Side-chain changes in a nanobody against a Bacillota collagen-like protein

A phenylalanine flanked by a serine and a valine, on a strand well past the collagen-like repeats, is a good landmark on this target, a collagen-like protein from Bacillota (the sequence may cover just one domain). The binder was a 120-residue nanobody. All structures and binding outcomes here were predicted by computer, and none was measured in an assay.

Target sequence: MYTNFYPRPQRGSSNSCPEWCTIPIPIIPGPQGPAGPQGEPGPQGEPGPTIAATASLSSHAQQVFSPPNYGTVQFDQALELNNITLSSSGRFAIIQIPGLYLFEYGVRSSTGLPGTCTISFSPGGIDQGGTIALSANTLVTGSIIRRIAIQSFVGLHIDSTDNNSSITLPASEDYSNAFLTIARIGPYPV

Starting nanobody: QVQLQESGGGLVQPGGSLRLSCAASGSLSGDDFMGWYRQTPGNQRELVATIVDEITSVYADSLKGRFTISRENAENTVYLQMNSLKPEDTAIYYCKYEEIGGRFRFLGYWGQGTQVTVSS

Backbone model:
Amino acid sequence: MYTNFYPRPQRGSSNSCPEWCTIPIPIIPGPQGPAGPQGEPGPQGEPGPTIAATASLSSHAQQVFSPPNYGTVQFDQALELNNITLSSSGRFAIIQIPGLYLFEYGVRSSTGLPGTCTISFSPGGIDQGGTIALSANTLVTGSIIRRIAIQSFVGLHIDSTDNNSSITLPASEDYSNAFLTIARIGPYPV
Amino acid sequence: QVQLQESGGGLVQPGGSLRLSCAASGSLSGDDFMGWYRQTPGNQRELVATIVDEITSVYADSLKGRFTISRENAENTVYLQMNSLKPEDTAIYYCKYEEIGGRFRFLGYWGQGTQVTVSS
């Protein structure tokens, strides 16, 4: 058996209160003004989609870099191209989305020293932290984080500290002789 | 040393077209970038277009479809075809040569600039 009523005290009828003092209800706050129109909800709390910008570039064919000009590594394989393109020569990744980027690169040469590899940017030039000394028959790698503000070209420049030695990246079907891996890791800082 | 000679700027009505040219001479590298930048008063130079080889080019996003960069390697000359010009394209346009091979990695040279004015 359920009771659906709220019993009230039967004492209200005998009370001689002024009409304003007999209310057991507490002082009712003044009416709140009407709610203004509900504004649109703010942007959803979830983050917007992250813009992917990636490239995995590698080379396998023999490349020889000779004085006086040496040159830029030519990539013959490109994977995971997302908002990054490879130039028609195969020498440059073209970055079009501003952001903070991670660059990983490596070179295997038969020559080694005095050969060097530098990751180079246009615009922006050479970053001192982006040069590695080569070691014969050994993959040597470098890594750099760099902000990209405007559309940029990125390549690996092979050079020699003696400006006299030729530097050879030997051909292999089984192994790459150079790679450049690019990933946008965040929005452009500041 | 590299010398750059720009030409083709001038006054044009909105919706009109201009073709800029820039000839490079001197001690040129065979592995280089050529491109166009522009500058309005009170602002830094901004990229318009860069060409790396005969067919690979990069444009500022707002200019895609209206501007076309091309290069004549036999004469070391770069061109900027500017179509559907708008008043906001008014600027000094600079040719840039960037040497990316040899000992002078990304050594850049600038032209003197050519004025482009788009007004009714």

Numbering runs sequentially along each chain, with no antibody scheme, which makes the landmark target F153. Every change was made to the nanobody, and each variant was compared with the parent, meaning the best design up to that point. The starting design had no reliable docking position.

G102K, in CDR3, left predicted binding essentially unchanged. A long, positive side chain replaced a flexible glycine, but the nanobody's placement stayed uncertain, so no contact could be assigned to either.

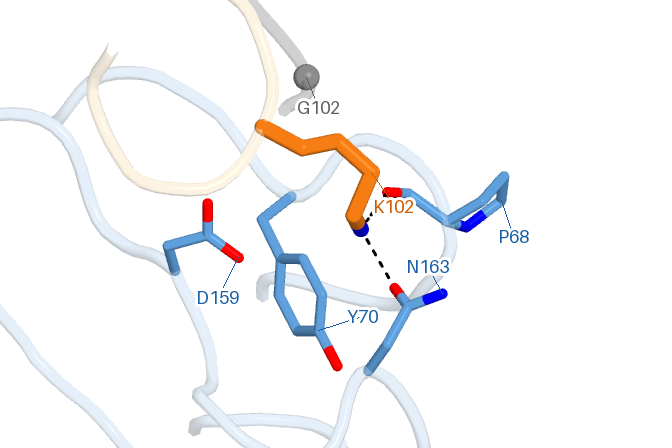
G102K near target P68, Y70, D159 and N163, with the old side chain gray, the new one orange and target residues blue. Each close-up shows one of several predicted models, with close polar atoms joined by dashes; only those that persist from model to model count as bonds in the text.

D53F, in CDR2, reduced predicted binding. It traded a negative charge for an aromatic ring, though with neither design convincingly docked, contacts could not explain the loss.

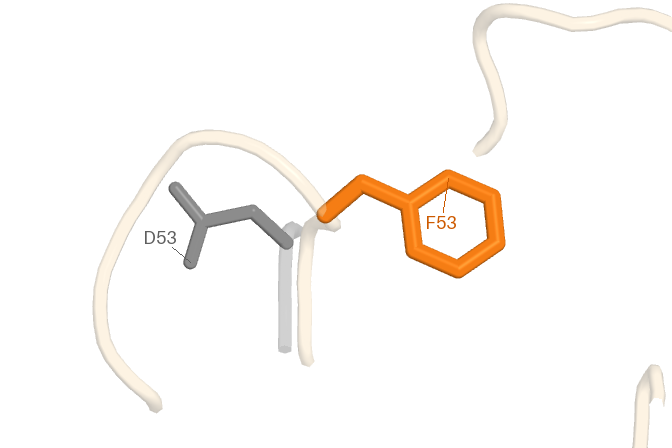
D53F, with the old binder laid onto the new pose and no target residue near enough to draw.

With Y59M, also in CDR2, predicted binding was about the same. The methionine found no lasting partner on the target.

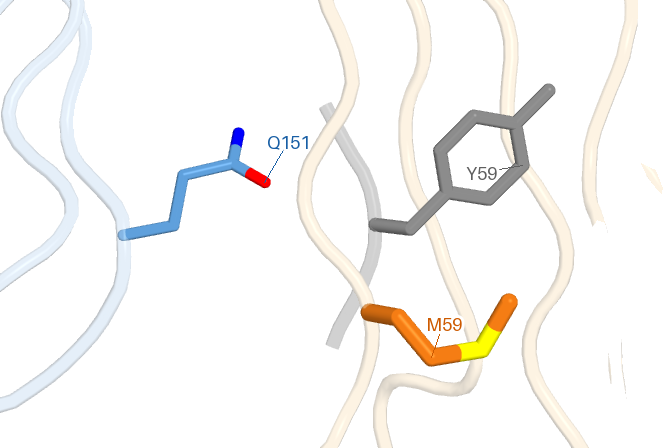
Y59M shown with target Q151.

R105L made no real difference to predicted binding. Swapping this CDR3 charge for a hydrophobic side chain left the docking unresolved.

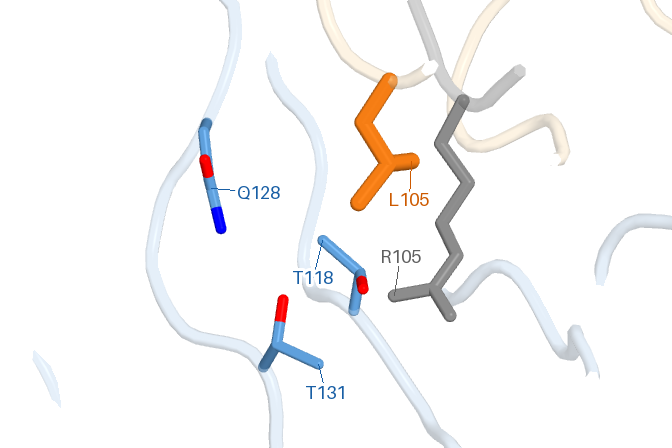
R105L shown with target T118, Q128 and T131.

E98M lowered predicted binding. CDR3 lost a carboxylate able to accept hydrogen bonds, but neither model was dependable enough to show whether that was the cause.

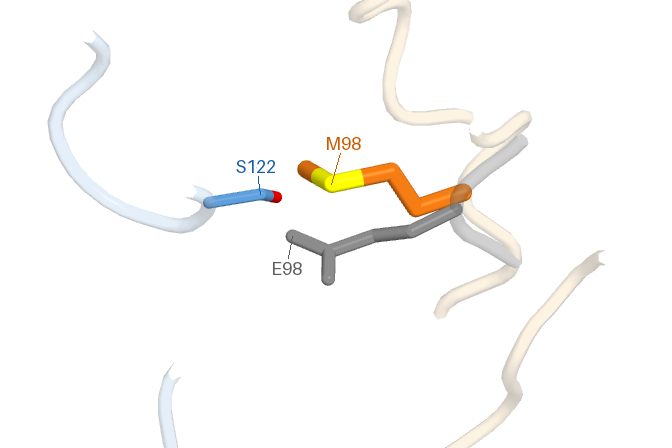
E98M shown with target S122.

D53L/T56S, both in CDR2, also reduced predicted binding, again without a trustworthy pose. Aspartate 53 had now given way to a hydrophobic residue in two poorer variants, hinting that its charge was useful, although T56S could have contributed here. The starting sequence remained the parent.

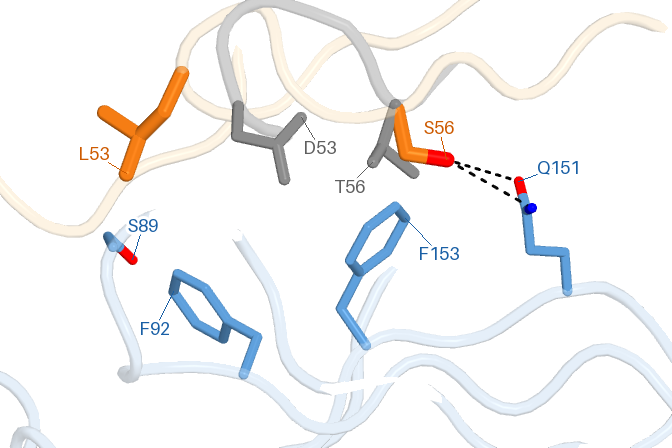
D53L/T56S shown with target S89, F92, Q151 and F153.

F106Y, in CDR3, improved predicted binding and became the parent. The nanobody now had a credible pose, with the tyrosine lying against target G125 and I126. Glycine leaves room for a ring to approach the backbone, and isoleucine offers a hydrophobic surface. The added hydroxyl had no identified hydrogen bond, so its role was unclear.

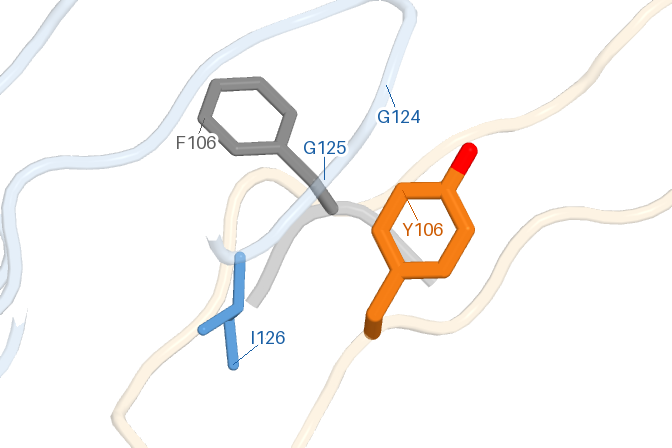
F106Y shown with target G124, G125 and I126.

Y59N reduced predicted binding. In the parent, Y59 made a backbone hydrogen bond to target Q151, and with asparagine the docking became uncertain again. Any of these residues could supply that backbone. Since methionine had been tolerated, albeit in an undocked parent, a larger, less polar side chain may help hold this stretch in shape.

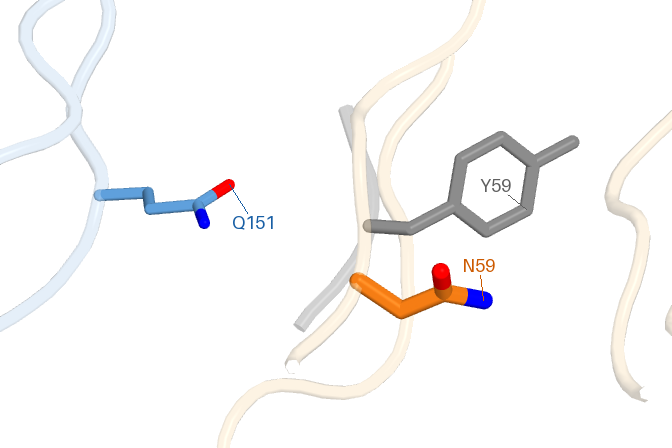
Y59N laid onto the parent's pose, with target Q151.

V52D/T56D, in CDR2, improved predicted binding and was carried forward. V52 had rested on target F92 and F153, whereas D52 only grazed R91 and F92. T56 had touched target S87 and I94 and hydrogen-bonded to S88. D56 lay against S87, S88 and F153, keeping a hydrogen bond to S88 and adding one to its backbone, which suits a carboxylate beside a serine-rich loop.

The nanobody also shifted. Its D53 gained a salt bridge to target R91 and its E54 met S89, while its I55 left S88 and its R103 left T131. The new polar contacts plausibly outweighed the lost packing, but neither change can take the credit alone.

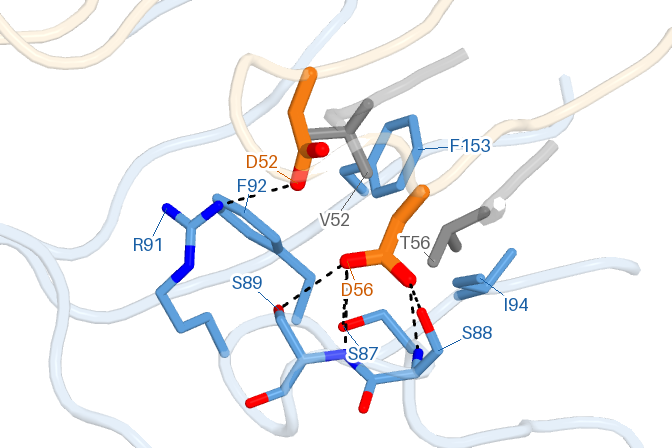
V52D/T56D shown with target S87, S88, S89, R91, F92, I94 and F153.

E54G greatly improved predicted binding and gave the next parent. The glutamate had leaned on target S89, while the glycine made no persistent contact. The pose moved again, returning nanobody I55 to target S88 and taking T50 off F153. The benefit was therefore probably indirect: glycine may have eased the CDR2 turn, or relieved repulsion in a loop crowded with acidic residues.

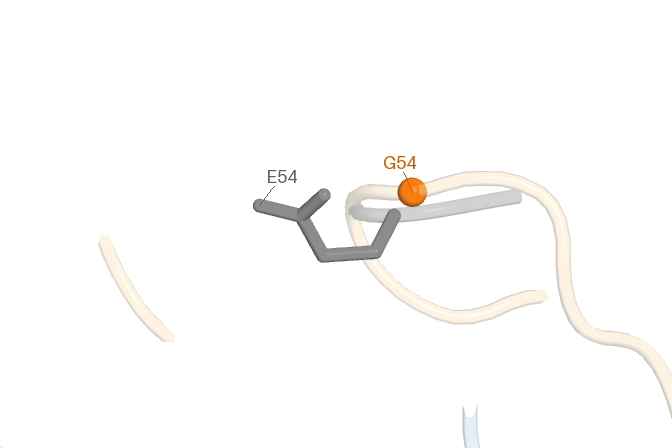
E54G, with the old binder laid onto the new pose and no target residue within drawing range.

F33Y/S57N sharply reduced predicted binding, and the pose was no longer dependable. F33, in CDR1, had been nestled against target F92, S122 and F153, while S57, in CDR2, only brushed F153. Forcing a hydroxyl into that aromatic cluster is a likely cost, though the asparagine was not tested separately.

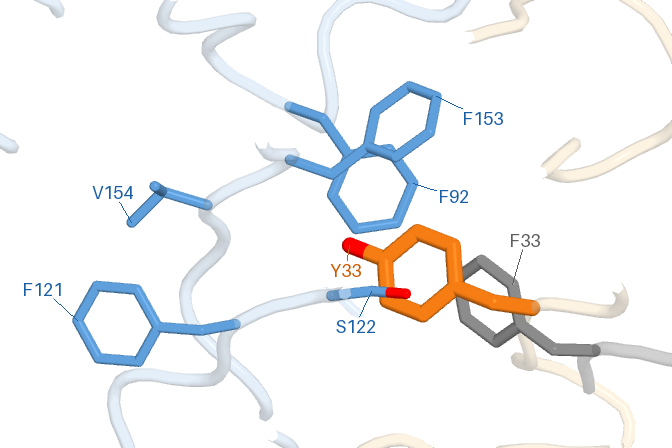
F33Y shown with target F92, F121, S122, F153 and V154.

S29T/I100F improved predicted binding, and both changes were kept. Position 29, in CDR1, skimmed target N69 before and after. In CDR3, I100 had contacted target S120, whereas F100, with some movement of the pose, spread across T72, F92, S120, F121 and G155. A broad ring suits a surface where glycine and other small residues leave space beside aromatics. The contacts suggest F100 as the main contributor, without isolating it.

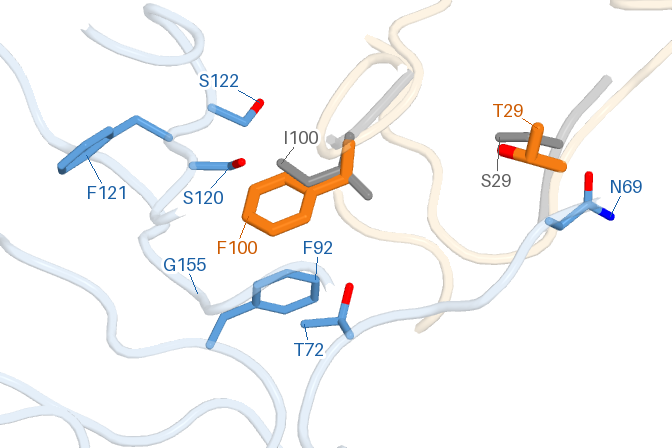
S29T/I100F shown with target N69, T72, F92, S120, F121, S122 and G155.

Under D31N/D56S, predicted binding fell steeply. D31, in CDR1, had touched target G71, hydrogen-bonded to T72 and its backbone, and formed a salt bridge with R91. Neutral N31 held only a hydrogen bond to T72. The shorter S56 kept target S87, F153 and the bond to the S88 backbone, but lost the other S88 bond and the I94 contact that D56 had by then. A new backbone hydrogen bond from nanobody G101 to target S120 evidently did not compensate. Either lost carboxylate, or both, could be responsible.

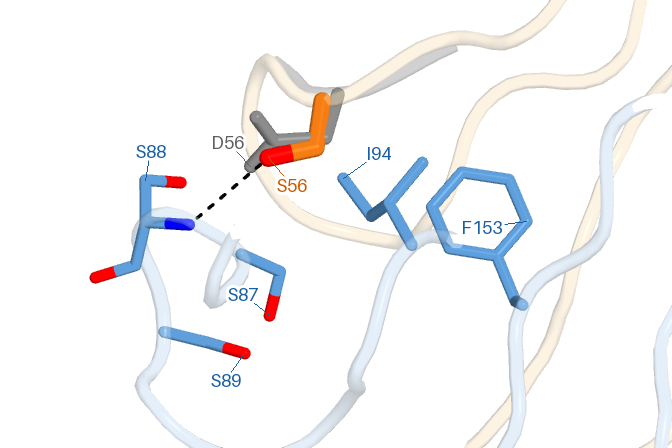
D56S shown with target S87, S88, S89, I94 and F153.

E98I/R105L, in CDR3, reduced predicted binding. E98 had sat against target S122 and hydrogen-bonded to it, while isoleucine, which has no polar side-chain group, hardly reached it. Position 105 gave up only a glancing contact with target I126. R105L had been neutral earlier and E98M unfavorable, so position 98 was the likelier cause, though those comparisons used an undocked parent.

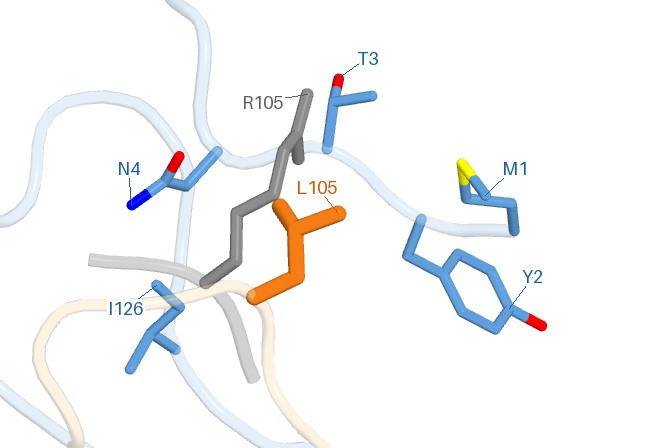
R105L shown with target M1, Y2, T3, N4 and I126.

D52N/F100A brought a large reduction in predicted binding. D52, which by now lay on target F92 and F153, retained only F153 as asparagine. Alanine at 100 still reached target F92 but left T72, S120, F121 and G155 uncovered. Nanobody V58 picked up target S152, and I55 lost S88. The missing ring seems the larger loss, but D52N may have shared the cost.

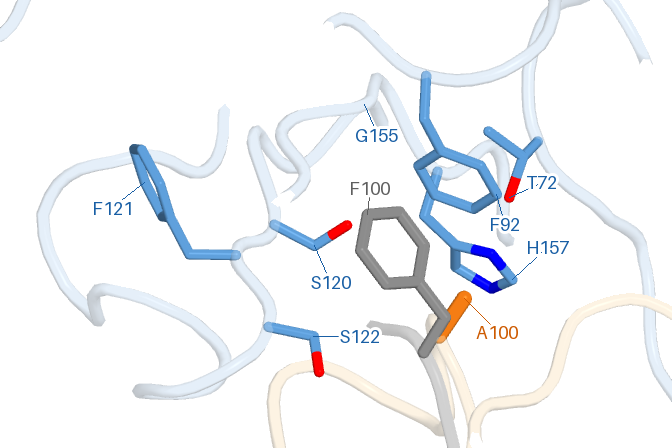
F100A shown with target T72, F92, S120, F121, S122, G155 and H157.

L28I/Y106D left predicted binding about level, so the parent stayed. L28, in CDR1, had only a marginal contact with target N69, and isoleucine had nothing lasting. Y106 had already come away from the target, and aspartate did not engage it either. A residue that helped in an early pose had apparently become dispensable after the nanobody moved.

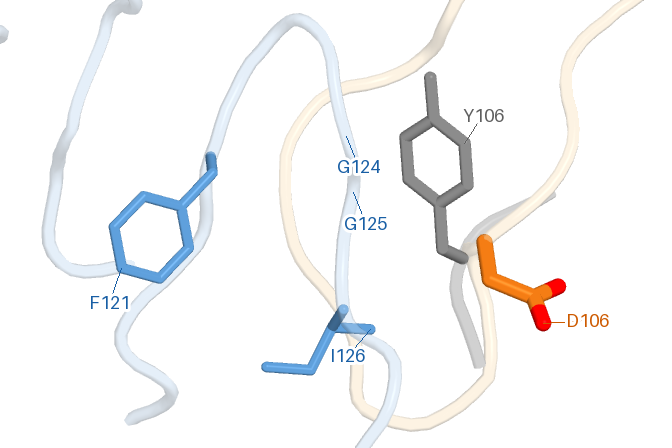
Y106D shown with target F121, G124, G125 and I126.

The best design overall carried S29T/V52D/E54G/T56D/I100F/F106Y. Its predicted binding was greatly improved over the start, and its interface was modelled with confidence.

Final nanobody: QVQLQESGGGLVQPGGSLRLSCAASGSLTGDDFMGWYRQTPGNQRELVATIDDGIDSVYADSLKGRFTISRENAENTVYLQMNSLKPEDTAIYYCKYEEFGGRFRYLGYWGQGTQVTVSS

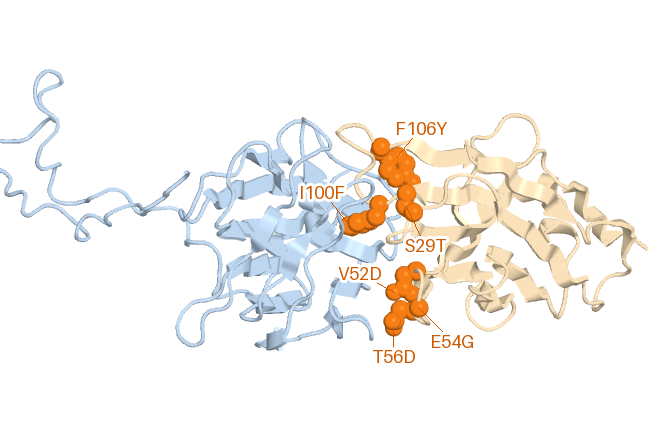
The whole final complex, with the target pale blue, the binder pale orange and side chains that differ from the start as orange spheres.

The predictions favor a binder that covers target F153 and F92. Nanobody F33 and D52 lay against both, with T50, D56 and V58 also on F153. They favor phenylalanine at 33 and a broad aromatic ring at 100, over the patch around target S120, F121 and G155.

Around that core, they favor carboxylates with definite partners: nanobody D31 and D53 for target R91, D31 also for T72, D56 for S88, and E98 for S122. Glycine was preferred to glutamate at 54. At the edges, nanobody Y59 made its backbone hydrogen bond to target Q151, framework L47 rested on I150, I55 met S88, and R103 paired with D159 and hydrogen-bonded to N163. Of these edge residues, only Y59 was varied.

The predictions argue against neutralizing those carboxylates, shrinking F100, adding a hydroxyl at 33 or placing asparagine at 59, with the caution that much of this evidence came from paired changes. Positions 28, 102, 105 and, in the final pose, 106 looked the most tolerant.